Student: The target is dimethyladenosine transferase from Acidimicrobiaceae.

Target sequence: MAGRIVTAELTIAAPADTIFDVLARPALHPVLDGSGTVRGVLTGPERLSLGARFGMRMRLVVPYVMWNRVVAFDEGREIAWAHLGRHIWRYRLTPEGEQLTRVVESFEWDDAPLRLVYEMTGVPERNALAMRLSLARLEALVTGERRAEGGQSA

Starting minibinder: DDPDDGELAWLAELLAELKPKADPPLAKIINQFLEQFEKLRKLVRQIKASDDEDEREELRRKAQVIKDIMKKILKKIAKHYFEKQRRRRLYGLN

Here is the predicted structure of the unmutated complex.
């Protein structure tokens, strides 16, 4: 079955392992979230691993919980989680130097009839925009963290 | 293909945003979905508040009936959209 995908990309001036560590910590996902809907961790491990399950507190207009399972976990290179295997959030990291990493974020869904509701409601377009903002926030977090460690704020 | 509570909630919010732009038959079907979702939310709150396992089990059974109805309504929504797209291709309505 052919999958559907939208992507965003940013090359970030940080080591791949540093970026991966941020992505592997669900408590940091609300800080990164460009959609404004991720509110916090309901439950899950402090650091993700392959097969780990976690629940995120969400709010668009009313609160709800999104349950996820890690389906890809390659340290410093790739992390992905799925909601019941229906749609997948994925980050792929390609080191381009010790302090430079190409980050590709994707939202993937299938073409089952119920997934047509995603396309009817503009989810792919909304998520494409939100992912660009999330990558910018990820950049700010990992580069701001290095600046703060050095004793300099913006 | 059975969505869980979180996906149903997310879809409800998305469909609520779509409703003002939907044609009247689709808006009616969306309203049916949203009404069932409100019933489901009330049941979930009642389950969380209940100290009685027999009561919780009965409430869970009622919630499952509503989830099954919601799944059928989602299929109607998808069918309506799919038929509309097919009609536009065949008759050049765009």
């Amino acid at each position: 079955m052919a999958g559907r995908i939208v992507t965003a990309e940013l090359t970030i001036a940080a080591p791949a392992d540093t970026i991966f560590d941020v992505l592997a910590r669900p408590a940091l996902h609300p800080v990164l979230d460009g959609s404004g809907t991720v509110r916090g961790v309901l439950t899950g491990p402090e650091r993700l691993s392959l097969g780990a399950r976690f629940g995120m507190r969400m709010r668009l207009v009313v609160p709800y919980v999104m349950w996820n399972r890690v389906v890809a976990f390659d340290e410093g290179r790739e992390i992905a989680w799925a909601h019941l295997g229906r749609h997948i959030w994925r980050y792929r990291l390609t080191p381009e130097g010790e302090q430079l990493t190409r980050v590709v974020e994707s939202f993937e869904w299938d073409d089952a009839p119920l997934r047509l509701v995603y396309e009817m409601t503009g989810v792919p377009e909304r998520n494409a925009l939100a992912m660009r903002l999330s990558l910018a926030r990820l950049e700010a977090l990992v580069t701001g963290e290095r600046r703060a460690e050095g004793g300099q704020s913006a | 293909d059975d969505p869980d509570d979180g996906e149903l909630a997310w879809l409800a919010e998305l469909l609520a945003e779509l409703k003002p732009k939907a044609d009247p038959p689709l808006a009616k079907i969306i309203n049916q979905f949203l009404e069932q979702f409100e019933k489901l939310r009330k049941l979930v709150r009642q389950i969380k508040a209940s100290d009685d396992e027999d009561e919780r089990e009965e409430l869970r059974r009622k919630a499952q009936v509503i989830k099954d109805i919601m799944k059928k309504i989602l299929k109607k929504i998808a069918k309506h959209y799919f038929e509309k797209q097919r009609r536009r291709r065949l008759y050049g309505l765009n």

Tutor: All structures and mutation effects here are computed predictions, not measurements.

Student: What does mutating the binder's leucine 14 to glutamate do?

Tutor: The starting design has no reliable placement on the target, so the contacts of Leu14, in helix 1, are unknown. Predicted binding is reduced. The mutant's placement is also uncertain, so contacts cannot explain why.

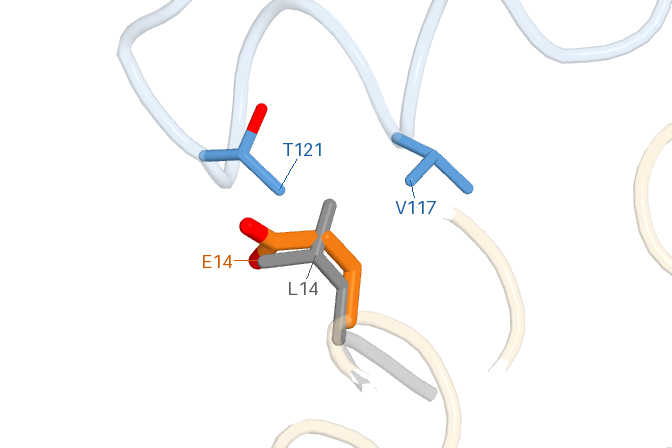
Leucine 14 to glutamate near target Val117 and Thr121, with the old binder laid onto the new pose, the old side chain gray, the new orange and target residues blue. The close-ups each come from a single predicted structure, whose polar contacts are dashed; the discussion ignores those that don't recur across predictions.

Student: And glycine 6 to isoleucine with tyrosine 81 to glutamate?

Tutor: These sit in helices 1 and 3, with no dependable contacts. The pair is predicted to be harmful. The mutant finds no definite position either, and neither mutation can be singled out.

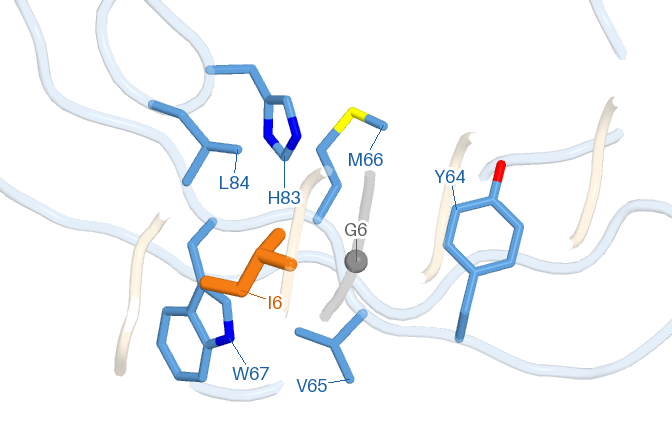
Glycine 6 to isoleucine, with target Tyr64, Trp67 and His83.

Student: What about tryptophan 10 to valine?

Tutor: Trp10, in helix 1, has no assignable partners in this parent. Predicted binding is unchanged. With neither version docked convincingly, that says little about the side chain.

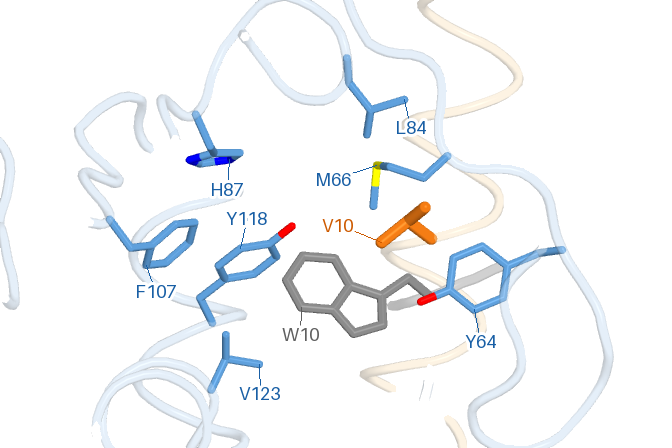
Tryptophan 10 to valine, with target Tyr64, Met66 and Tyr118.

Student: Proline 3 to isoleucine?

Tutor: Pro3 lies at the start of helix 1, its contacts likewise unknown. The mutation is predicted to be harmless, but the placement stays unresolved and the parent is kept.

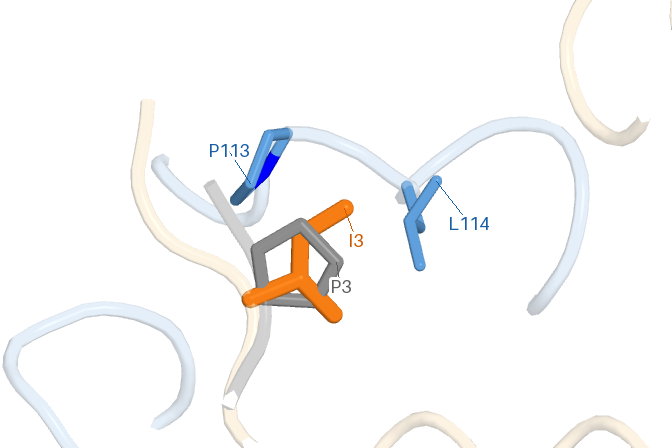
Proline 3 to isoleucine, with target Pro113 and Leu114.

Student: How about glutamate 7 to arginine with leucine 14 to methionine?

Tutor: Neither helix 1 residue has trustworthy contacts beforehand. Together the mutations reduce predicted binding, and there is no settled structure to suggest which is responsible.

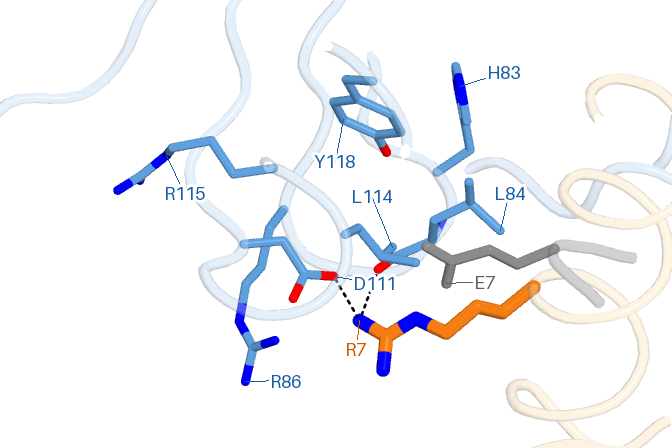
Glutamate 7 to arginine, with target His83, Arg86 and Tyr118.

Student: And glutamate 7 to tyrosine?

Tutor: Again, Glu7 has no known partners. The modelled interface improves, and this mutant becomes the parent. The binder now takes a definite position, with Tyr7 against the target's His83, Arg86 and Tyr118, and hydrogen bonded to that Tyr118. A ring tipped with a hydroxyl probably suits this partly aromatic, partly polar patch.

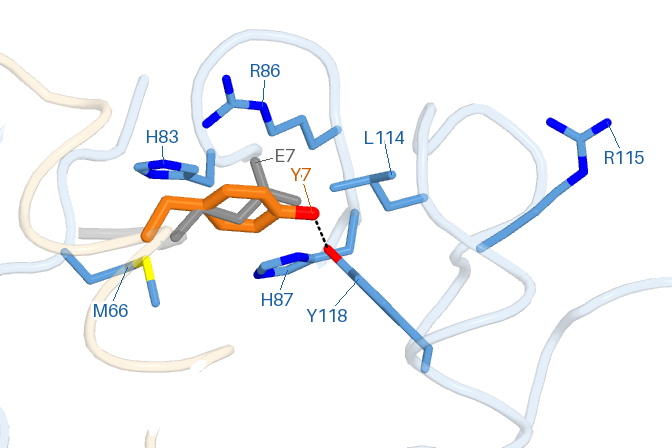
Glutamate 7 to tyrosine, with target His83, Arg86 and Tyr118.

Student: What does aspartate 4 to glutamate do?

Tutor: Asp4, in helix 1, forms a salt bridge with target Arg86. Predicted binding is unchanged, so the parent stays. Glu4 has no lasting contact, and binder Ala78 leaves target Leu116, suggesting that neither interaction contributes much.

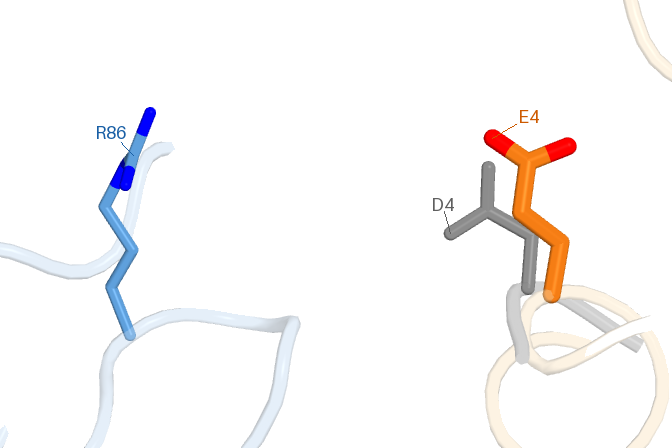
Aspartate 4 to glutamate, with target Arg86.

Student: Leucine 14 to asparagine?

Tutor: In this parent, Leu14 rests against target Thr121 and Val123. The modelled interface deteriorates. Asn14 keeps Thr121 and hydrogen bonds to target Arg126, but loses Val123. The polar bond apparently cannot replace hydrophobic packing.

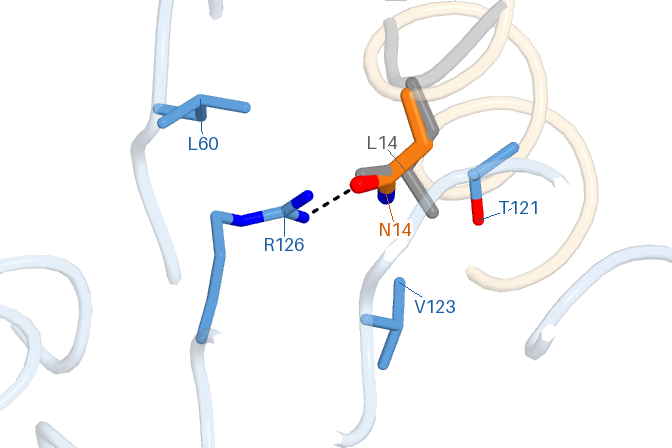
Leucine 14 to asparagine, with target Thr121, Val123 and Arg126.

Student: What if aspartate 4 to glutamate comes with leucine 18 to tyrosine?

Tutor: Asp4 pairs with target Arg86, while Leu18, further along helix 1, touches target Met120. Predicted binding is improved, and both mutations carry forward. Glu4 retains the salt bridge this time, and Tyr18 spans target Met120 and Thr121. Since Glu4 alone made no difference, the tyrosine's broader reach is the likelier cause.

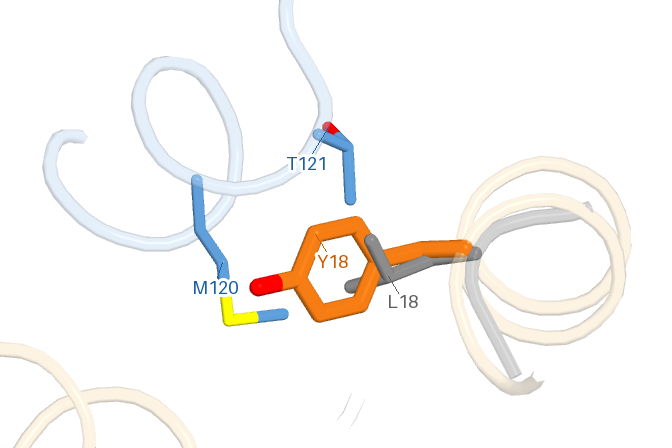
Leucine 18 to tyrosine, with target Met120 and Thr121.

Student: How does leucine 14 to glutamate fare on this parent?

Tutor: Leu14 still lies against target Thr121 and Val123. Predicted binding is greatly reduced. Glu14 keeps Val123 and forms a salt bridge with target Arg126, but binder Glu17 loses its own bridge to that arginine. Binder Tyr7 also stops packing against target Tyr118, and new contacts elsewhere do not compensate. A charge is probably costly in this largely nonpolar spot.

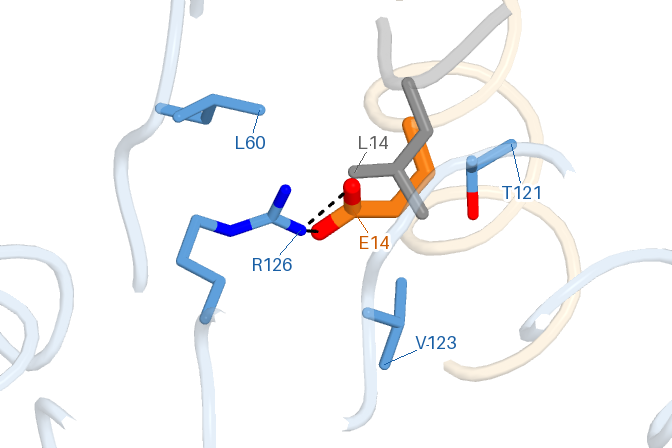
Leucine 14 to glutamate, with target Thr121, Val123 and Arg126.

Student: And proline 3 to methionine with isoleucine 77 to aspartate?

Tutor: Pro3 sits against target Trp67, and Ile77, in helix 3, against target Met120. The pair is predicted to be very harmful, and the binder no longer docks reliably. Losing the proline's ring packing or placing a charge beside methionine could each be responsible, but their effects cannot be separated.

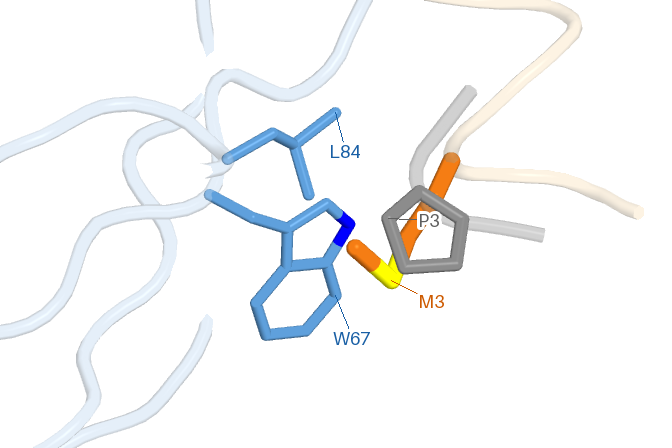
Proline 3 to methionine, with target Trp67 and Leu84.

Student: What about glutamate 13 to tryptophan?

Tutor: Glu13, in helix 1, touches target Leu60 and Val61 and hydrogen bonds to that loop's backbone at Val61 and Val62. The modelled interface deteriorates sharply. Trp13 keeps the Val62 bond and reaches target Met58, but the binder shifts. Its Trp10 and Leu14 gain contacts, while its Pro3 leaves target Trp67 and its Tyr7 loses target His83 and the bond to Tyr118. The bulky ring may lever the helix out of position.

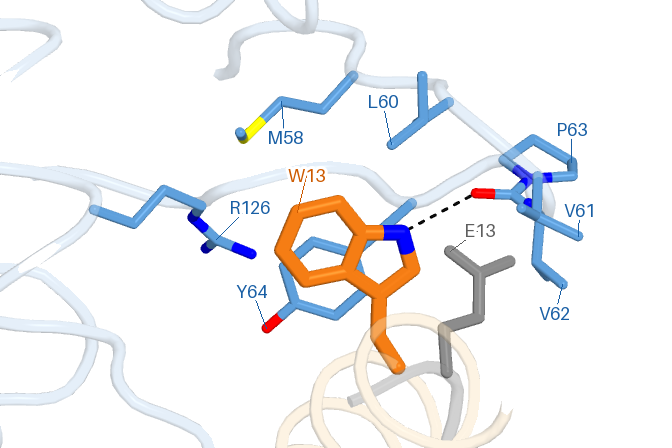
Glutamate 13 to tryptophan, with target Met58, Leu60, Val61 and Val62.

Student: Tyrosine 18 to methionine?

Tutor: Tyr18 covers target Met120 and Thr121. This mutation is predicted to be harmful. Met18 touches only Met120, as leucine did, which supports the idea that the ring's extra reach matters.

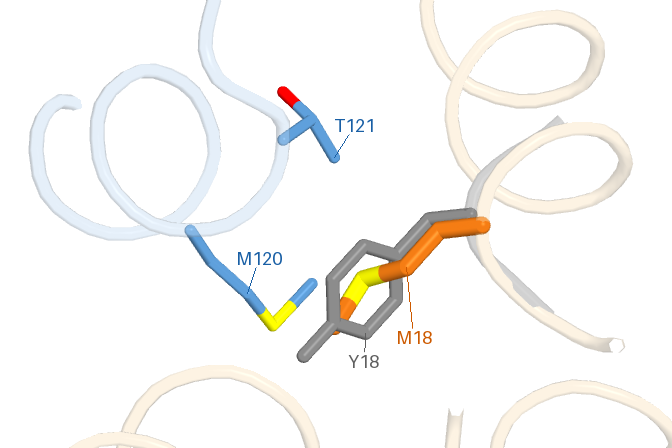
Tyrosine 18 to methionine, with target Met120 and Thr121.

Student: And glutamate 13 to glycine?

Tutor: The parent's Glu13 packs and hydrogen bonds along the target loop from Leu60 to Val62. Predicted binding is greatly improved, making this mutant the parent. Gly13 only grazes the loop, but binder Leu14 and Glu17 now reach target Leu60, and Phe37, in binder helix 2, meets target Val62. Glycine usually destabilizes helices, yet here removing the side chain seems to let the surfaces close together, consistent with the tryptophan result.

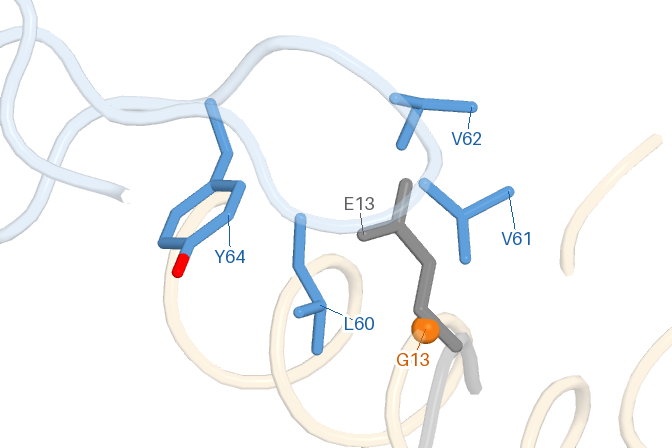
Glutamate 13 to glycine, with target Leu60, Val61 and Val62.

Student: What does tryptophan 10 to leucine do?

Tutor: Trp10 now nestles among target Tyr64, Met66, His87, Tyr118 and Val123. Predicted binding is reduced. Leu10 retains only Tyr64. Binder Leu11 and Leu14 gain contacts, but Glu4 leaves target Leu84, and Tyr7 loses target Gly85 and the bond to Tyr118. Leucine is probably too small for the pocket. Valine may have been harmless earlier because that parent had no settled interface to lose.

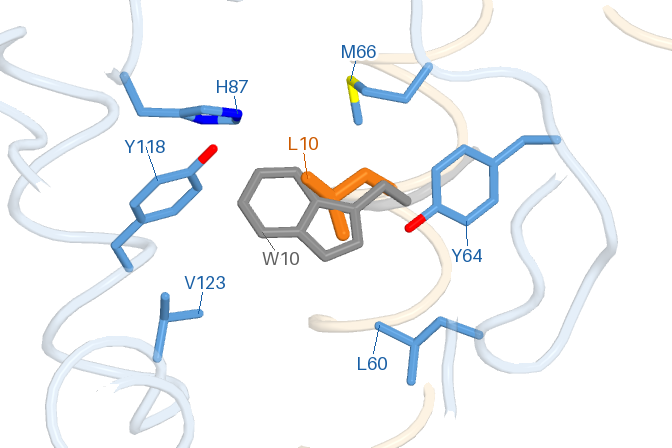
Tryptophan 10 to leucine, with target Tyr64, Met66, His87, Tyr118 and Val123.

Student: Which design is best overall?

Tutor: The one combining aspartate 4 to glutamate, glutamate 7 to tyrosine, glutamate 13 to glycine and leucine 18 to tyrosine. Its interface is confidently modelled, and predicted binding is greatly improved over the start.

Final sequence: DDPEDGYLAWLAGLLAEYKPKADPPLAKIINQFLEQFEKLRKLVRQIKASDDEDEREELRRKAQVIKDIMKKILKKIAKHYFEKQRRRRLYGLN

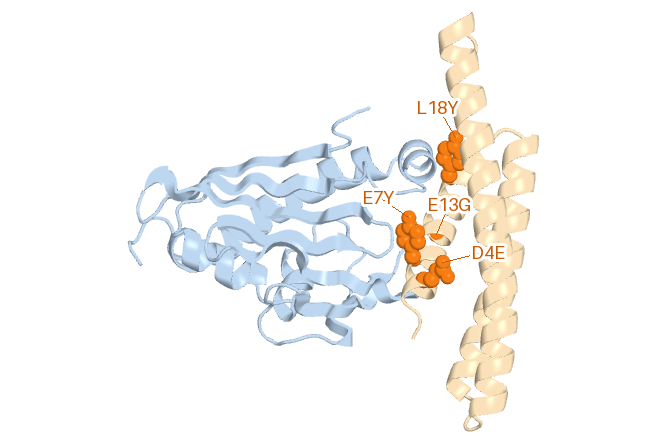
The final complex, with the target pale blue, the binder pale orange and side chains that differ from the start as orange spheres.

Student: So what does this target want from a binder?

Tutor: The predictions favor an aromatic, hydrophobic face on helix 1. That means tyrosine at 7 to pack and hydrogen bond with target Tyr118, tryptophan at 10 to fill the neighboring pocket, leucine at 14 against target Leu60, Thr121 and Val123, and tyrosine at 18 across target Met120 and Thr121. At 13 they favor glycine, apparently to leave room for the target's loop.

Around this core, binder Pro3 meets target Trp67, Glu17 pairs with target Arg126, and Phe37 touches target Val62. The binder's Leu74, Ile77, Tyr81 and Phe82 cover target Leu114, Leu116 and Met120. None of these supporting positions has its contribution isolated in a docked parent, while position 4 accepts either acidic residue.

The predictions disfavor bulk at 13, polar or charged residues at 14, and smaller replacements for the rings at 10 and 18. They also argue against giving up packing just to gain a hydrogen bond or salt bridge.